User: The target is a zinc ribbon domain-containing protein from Clostridia: MDNEKIKEQFEKGIKYKGIGFLLILLSPGPMALLKGSVKYILASIIFGIGVYFERQYKCPVCGHVFDPRVKSKELTYCSNCGKKLQ

The starting minibinder is: NQEEKKLEIESAILTIQAIFAIAALKIIKKIKKKSKNKKLVSFFVAYEIRAAEFLIERMEDFEEELEKHGKNVKKFKKILKKLKKELKKII

Predicted complex (target, then binder):
Amino acid sequence: MDNEKIKEQFEKGIKYKGIGFLLILLSPGPMALLKGSVKYILASIIFGIGVYFERQYKCPVCGHVFDPRVKSKELTYCSNCGKKLQ
Amino acid sequence: NQEEKKLEIESAILTIQAIFAIAALKIIKKIKKKSKNKKLVSFFVAYEIRAAEFLIERMEDFEEELEKHGKNVKKFKKILKKLKKELKKII
């Protein structure tokens, strides 16, 4: 049960990382489509939401945020607390 | 049938994402050139590079799946190559 819940939450974080990077990639869109100060504001909001989602790539036990360049399949154990993630 | 349809849908989604990413990298290159605030721009560019690298990794893994199922990867490879080229111009 505890291991199953940890695995479920870690897999959720992997999905959020993907969503976060998609938003980061879309954040320059307002810069191309809009004029004035609004383009900077909207781009910053989208970028910020993307970074928030990307940072959900973390250990559900200790809250350590993993480097997004480390593939999820290489993270059987948390590098900070040692808890089994999958 | 369902497996083949799922592969085609995912291929289309990744191709669309790559087209958007190529456009975004071109915009980022312009911002990097024109910007007066070099520290803020470097921070922004670093995240965009990470996002593009993540997408490239996904596309490479999926290209392998397409080849495994005997699908034509010519257009997919072309878009992936363009994405890598645009990323190299920023790094």
């Amino acid at each position: 049960m505890d291991n199953e819940k940890i695995k479920e939450q870690f897999e959720k974080g992997i999905k959020y990382k993907g969503i976060g990077f998609l938003l980061i990639l879309l954040s320059p869109g307002p810069m191309a489509l809009l004029k004035g100060s609004v383009k900077y504001i909207l781009a910053s909001i989208i970028f910020g939401i993307g970074v928030y989602f990307e940072r959900q790539y973390k250990c559900p036990v200790c809250g350590h945020v993993f480097d997004p360049r480390v593939k999820s399949k290489e993270l059987t154990y948390c590098s900070n607390c040692g808890k089994k993630l999958q | 049938n369902q497996e083949e349809k799922k592969l085609e849908i995912e291929s289309a989604i990744l191709t669309i994402q790559a087209i958007f990413a190529i456009a975004a990298l071109k915009i980022i290159k312009k911002i990097k050139k024109k910007s007066k605030n070099k520290k803020l721009v470097s921070f922004f560019v670093a995240y965009e590079i990470r996002a593009a690298e993540f997408l490239i990794e996904r596309m490479e893994d999926f290209e392998e799946e397409l080849e495994k199922h005997g699908k034509n990867v010519k257009k997919f490879k072309k878009i992936l190559k363009k994405l890598k080229k645009e990323l190299k111009k920023i790094i």

Where do they meet?

Model: Binder helices 1 and 2 cover a largely hydrophobic, helical target surface that includes Phe21, Ile24, Leu25, Leu26, Pro28 and Phe47, with Arg69 and Lys71 in a neighbouring loop. All structures and outcomes here are computed, without experimental confirmation. Each design mutates the parent, meaning the best binder so far.

User: Binder Gln17, in helix 1, touches target Leu22. How does p.Gln17Val affect the bound state?

Model: Its predicted stability is about the same, so the parent stays. Valine also reaches Leu22, suggesting that a nonpolar contact suffices in this setting.

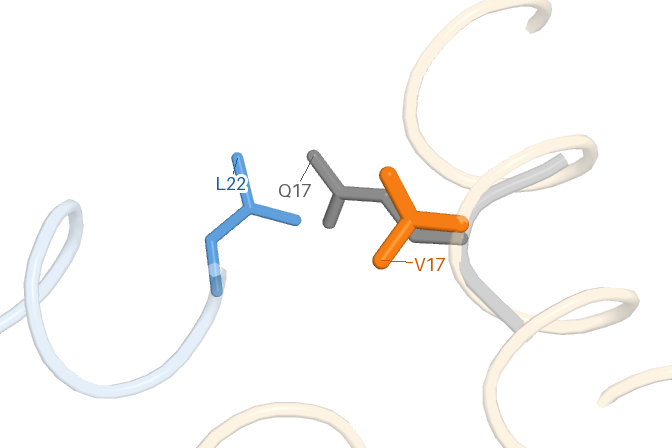
p.Gln17Val beside target Leu22, with the old side chain gray, the new one orange and target residues blue. Only one of the repeated predictions is pictured each time, with dashes for its possible hydrogen bonds; the description keeps to bonds found in a majority of the models.

User: Binder Glu57, in helix 2, grazes target Lys71. Does p.Glu57Asp cost any binding?

Model: No, predicted binding holds, and the parent stays. Aspartate keeps both the negative charge and the marginal contact.

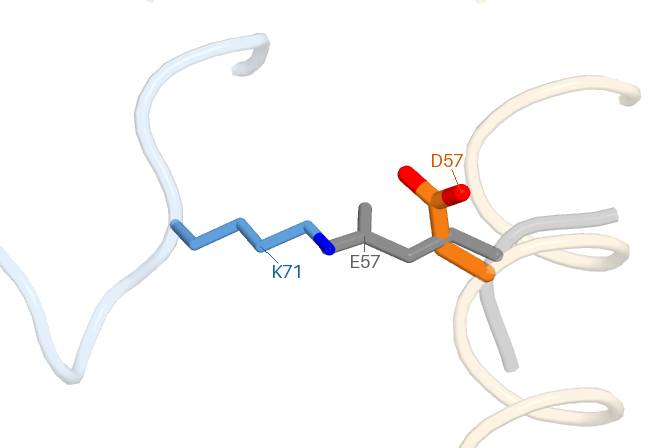
p.Glu57Asp beside target Lys71.

User: In helix 1, binder Phe20 touches target Leu26, Ala21 touches target Leu25, and Ile27 touches target Pro28 and Ala32. Should I expect p.Phe20Leu, p.Ala21Val and p.Ile27Tyr together to change binding?

Model: Yes, predicted binding is far worse, so they are dropped. The binder has no reliable placement. Resizing these side chains may spoil the fit, but none can be singled out.

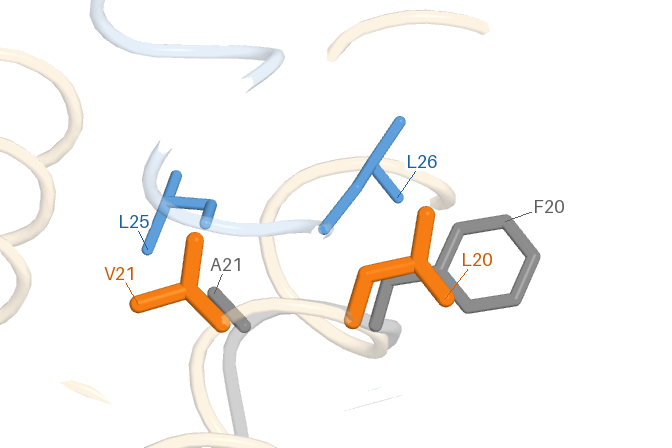
p.Phe20Leu and p.Ala21Val overlaid on the parent's pose, with target Leu25 and Leu26.

User: Binder Glu48, in helix 2, touches target Ile24 and Pro28 and hydrogen-bonds to Ser27. What is the impact of p.Glu48His?

Model: The bound state is predicted to be stabilised, making this the parent. Histidine keeps those contacts, adds target Phe47 and hydrogen-bonds to the Ile24 backbone. A ring that can hydrogen-bond probably suits this oily patch better than a carboxylate, which is costly to bury.

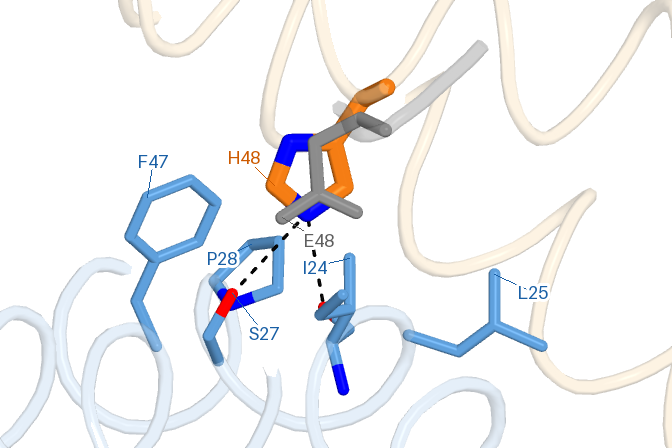
p.Glu48His among target Ile24, Leu25, Ser27, Pro28 and Phe47.

User: Binder Ile31 touches target Met31, and binder Asp61 forms a salt bridge with target Lys71. Do p.Ile31Val and p.Asp61Asn cost anything?

Model: Predicted binding holds without improving, so neither is kept. Valine still meets Met31, while asparagine only brushes Lys71. The salt bridge appears dispensable here.

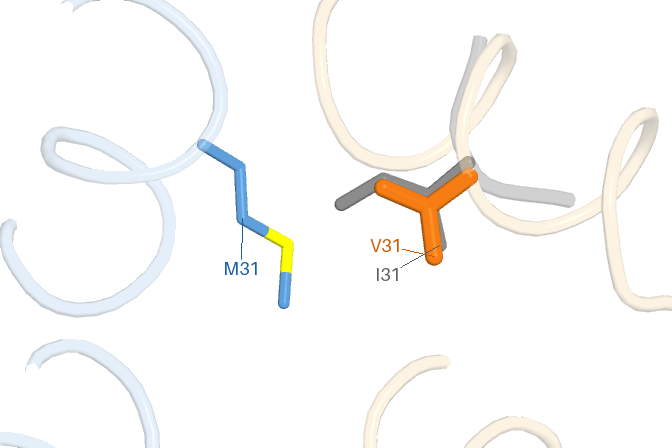
p.Ile31Val beside target Met31.

User: Binder Ala21 touches target Leu25, binder Arg50 lies near the like-charged target Arg69, and binder Asp61 pairs with target Lys71. Do p.Ala21Val, p.Arg50Glu and p.Asp61Glu leave binding intact?

Model: They change it greatly for the worse in the prediction and are discarded. The pose becomes uncertain, despite charges that should suit the target loop. Valine at 21 recurs from an earlier setback, making it a suspect.

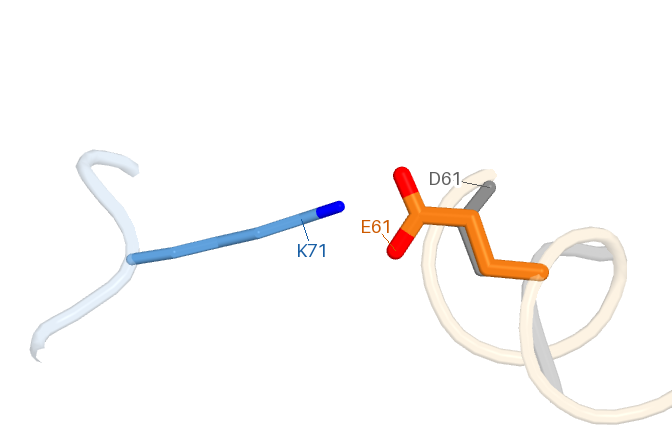
p.Asp61Glu overlaid on the parent's pose, with target Lys71.

User: Binder Leu83, in helix 3, has no lasting target contact. How would you characterise p.Leu83Phe?

Model: The modelled bound state is strongly destabilised, so leucine stays. No dependable pose emerges. The contacts cannot explain this, though a bulkier ring might disturb the binder's own fold.

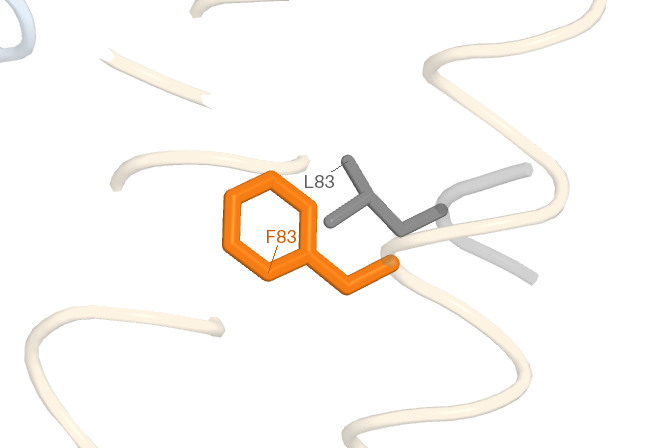
p.Leu83Phe, with no target residue close enough to draw.

User: Binder Ala24, in helix 1, rests against target Pro28. Is there a cost to p.Ala24Gly?

Model: Yes, much predicted binding is lost, and alanine stays. The binder's placement becomes unclear. Glycine removes a methyl group and tends to loosen helices, which this particular parent may be unable to absorb.

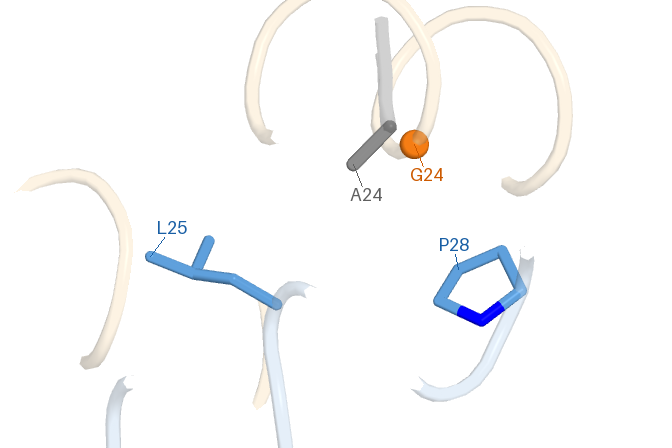
p.Ala24Gly near target Leu25 and Pro28.

User: In helix 2, binder Phe44 touches target Ser27, Pro28 and Phe47, Ala51 touches target Phe21, and Phe54 touches target Arg69. Should p.Phe44Leu, p.Ala51Met and p.Phe54His change binding?

Model: Yes, for the worse as modelled, so the parent stays. Met51 adds target Ile24 and Leu25, and His54 keeps Arg69, but Leu44 loses steady contact. Binder His48 also loses its Ser27 hydrogen bond and its packing with Ile24 and Phe47, which may outweigh the gains.

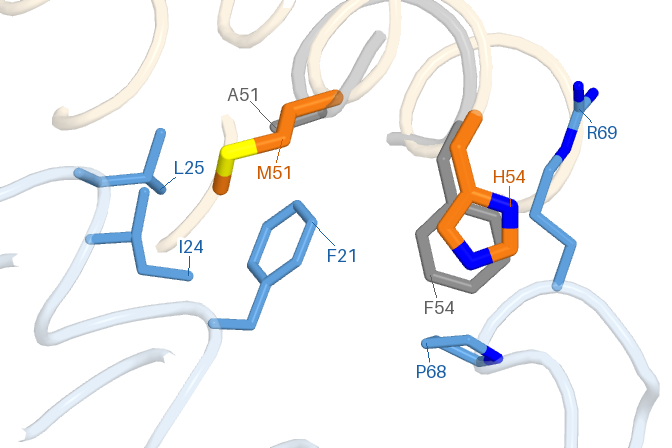
p.Ala51Met and p.Phe54His with target Phe21, Ile24, Leu25, Pro68 and Arg69.

User: Binder Ala21 meets target Leu25, and binder Phe44 meets target Ser27, Pro28 and Phe47. What do p.Ala21Thr and p.Phe44Met do to the bound state?

Model: It is predicted to be greatly destabilised, and both are dropped. There is no trustworthy pose. Threonine branches like valine, so position 21 may be short of room, although methionine could also be responsible.

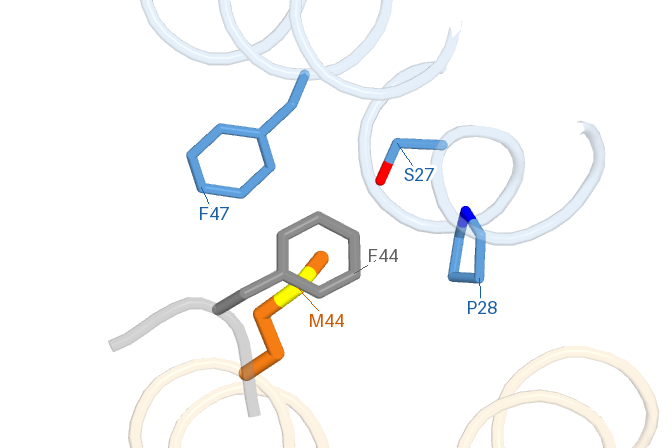
p.Phe44Met overlaid on the parent's pose, with target Ser27, Pro28 and Phe47.

User: Binder Gln17 now touches target Phe21, and binder Phe20 touches target Leu22, Leu25 and Leu26. Do p.Gln17Met and p.Phe20Met cost binding?

Model: Yes, the predicted loss is large, so the parent stays. The binder finds no definite position. Flexible methionine may be a poor substitute for a flat ring against these leucines, but the mutations are not separated.

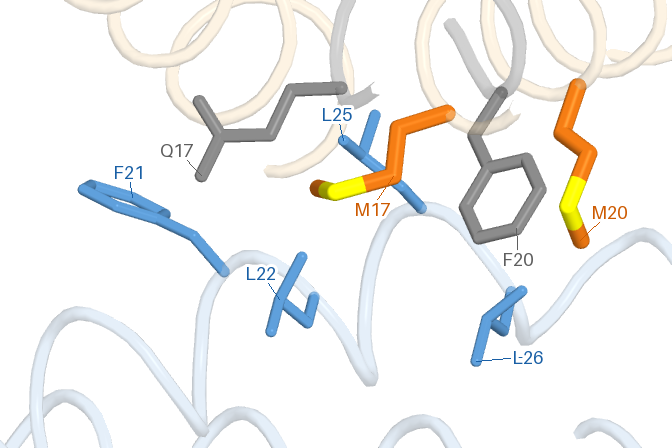
p.Gln17Met and p.Phe20Met with target Phe21, Leu22, Leu25 and Leu26.

User: Binder Phe20 lies on those target leucines, Phe44 on target Ser27, Pro28 and Phe47, and Phe54 on target Arg69. Should I expect p.Phe20Trp, p.Phe44Val and p.Phe54Val to leave binding intact?

Model: Expect a large predicted change for the better; this becomes the parent. Trp20 covers target Leu25, Leu26 and Gly29 and hydrogen-bonds to the Leu25 backbone, which phenylalanine's ring cannot do. Val44 keeps only target Phe47, while Val54 meets target Phe21, Pro68 and Arg69. Smaller side chains on helix 2 may let it seat better, but the credit belongs to the set.

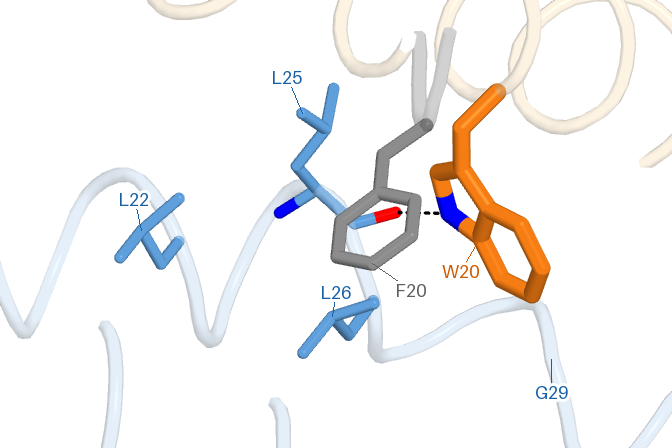
p.Phe20Trp with target Leu22, Leu25, Leu26 and Gly29.

User: Neither binder Ser42, in helix 2, nor Leu83 contacts the target steadily. What is the impact of p.Ser42Arg with p.Leu83Phe?

Model: The computed bound state is severely destabilised, and neither is kept. The pose is unresolved. Phe83 was already damaging alone, so this says little about Arg42.

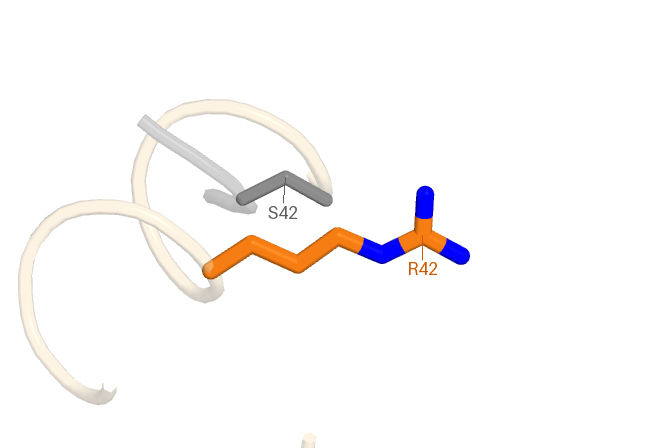
p.Ser42Arg overlaid on the parent's pose, with no target residue close enough to draw.

User: Binder Gln17 now only skims target Phe21, Leu22 and Leu25. Does p.Gln17Val cost anything in this parent?

Model: Yes, predicted binding falls sharply, so glutamine stays. Valine touches target Leu22, but binder Ile27, Tyr47 and Leu55 lose target Met31, Glu54 and Phe21, respectively. This mutation was neutral earlier, so its effect seems to depend on how the surrounding interface sits.

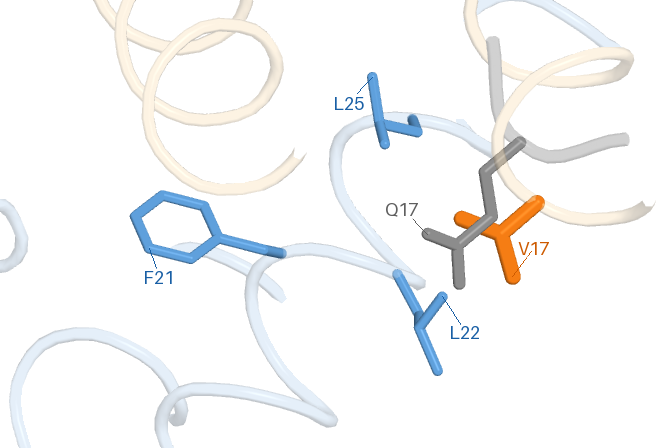
p.Gln17Val near target Phe21, Leu22 and Leu25.

User: Binder Val54 contacts target Phe21, Pro68 and Arg69. Should p.Val54Trp change binding?

Model: It is predicted to leave binding intact, and valine stays. Tryptophan lies against target Gly18, Phe21 and Leu22 instead, apparently trading the loop for comparable helical surface.

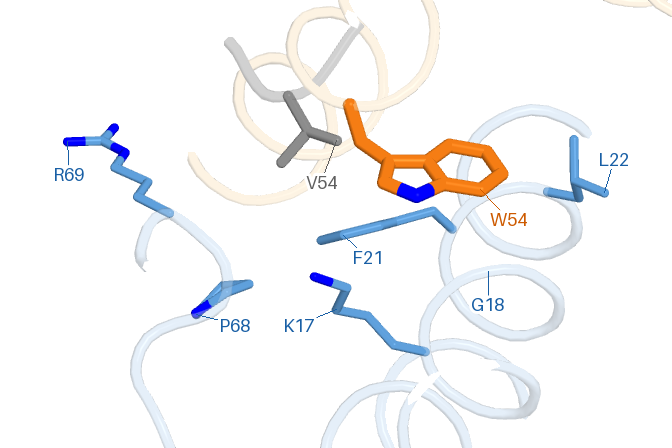
p.Val54Trp with target Lys17, Gly18, Phe21, Leu22, Pro68 and Arg69.

User: Binder Ala24 still touches target Pro28, and Val54 has those same contacts. How does p.Ala24Gly with p.Val54Trp affect the bound state?

Model: It is essentially unaltered in the prediction, so the parent stays. Gly24 scarcely reaches Pro28, and Trp54 again meets target Gly18, Phe21 and Leu22. Glycine is tolerated this time, perhaps because the newer parent or Trp54 compensates.

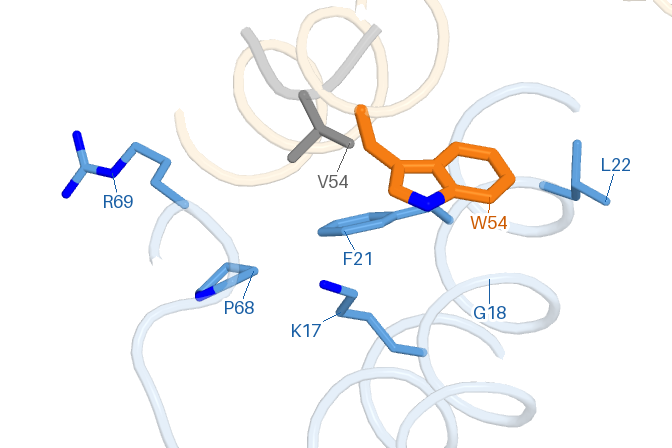
p.Val54Trp with target Lys17, Gly18, Phe21, Leu22, Pro68 and Arg69.

User: Binder Val44 touches target Phe47. Does restoring the original residue with p.Val44Phe cost binding?

Model: Yes, heavily as modelled, so valine stays. Phenylalanine still touches Phe47, so the contacts offer no explanation, though its bulk may fit this parent poorly. This isolates Val44 as important here.

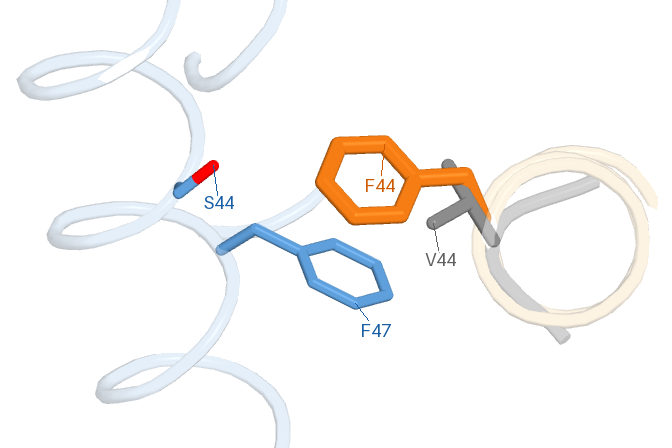
p.Val44Phe with target Ser44 and Phe47.

User: Binder Ile28, in helix 1, touches target Pro28, and binder Arg50 lies against the like-charged target Arg69. Do p.Ile28Val and p.Arg50Ile leave binding intact or change it?

Model: They change it for the better in the prediction, giving a new parent. Val28 only grazes Pro28, Ile50 nestles against target Pro68 and Arg69, and binder Phe43 gains target Val51. Replacing charge repulsion with nonpolar packing is a plausible reason, though neither mutation is tested alone.

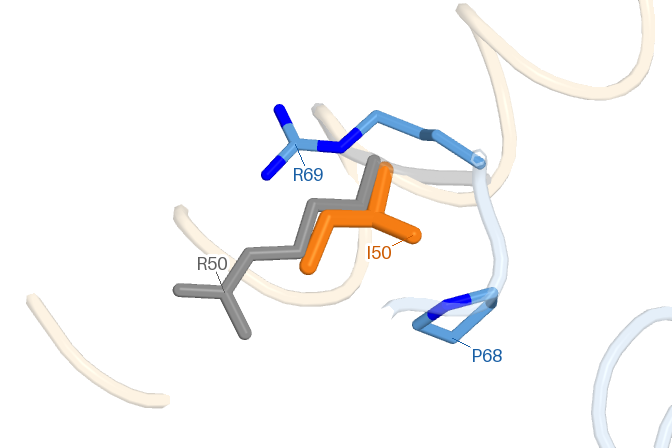
p.Arg50Ile with target Pro68 and Arg69.

User: Binder Lys29, in helix 1, and Ala46, in helix 2, make no persistent target contact. How would you characterise p.Lys29Arg with p.Ala46Glu?

Model: The predicted bound state is strongly destabilised, so both are dropped. Neither new residue engages the target, yet binder Gln17, Ile27 and Phe43 lose target Leu25, Met31 and Val51, respectively, while others gain Leu25. The effect appears indirect, and its cause is unclear.

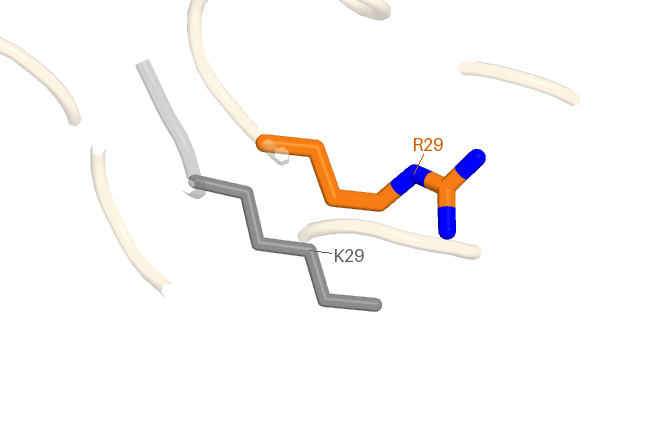
p.Lys29Arg, with no target residue close enough to draw.

User: Which design is best overall?

Model: The one carrying p.Phe20Trp, p.Ile28Val, p.Phe44Val, p.Glu48His, p.Arg50Ile and p.Phe54Val, which is predicted to bind far better than the starting binder: NQEEKKLEIESAILTIQAIWAIAALKIVKKIKKKSKNKKLVSFVVAYHIIAAEVLIERMEDFEEELEKHGKNVKKFKKILKKLKKELKKII

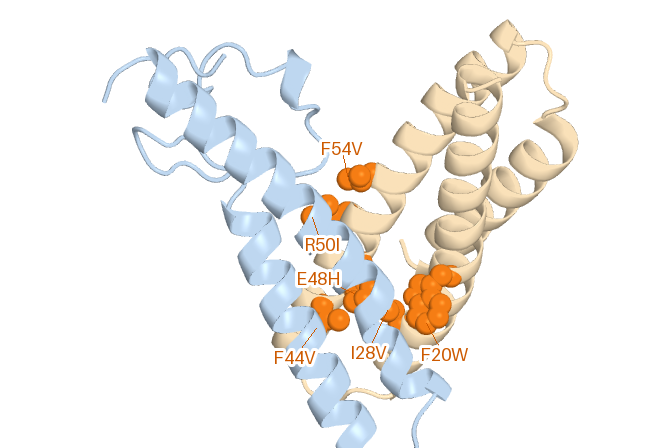
The final complex, with the target pale blue, the binder pale orange and side chains that differ from the start as orange spheres.

User: What does this target want from a binder?

Model: The predictions favor hydrophobic coverage combined with rings that hydrogen-bond to the target backbone: binder Trp20 at target Leu25, and binder His48 at target Ile24, with a further bond to Ser27. They favor compact valine at binder position 44, alongside binder Phe43 and Tyr47, against target Phe47. Binder Ala24 and Ile27 cover target Pro28, and either valine or tryptophan at binder position 54 serves target Phe21.

Near the target's basic loop, the favored design has nonpolar Ile50 in place of a positive charge. Binder Glu53 pairs with target Arg69, and binder Glu57 and Asp61 with target Lys71, although the Asp61 bridge looks optional.

The predictions argue against phenylalanine at binder position 83 and, with this interface, phenylalanine at 44 or valine at 17. More tentatively, since these changes only appear in combinations, they discourage branched residues at 21 and giving up the aromatic ring at 20.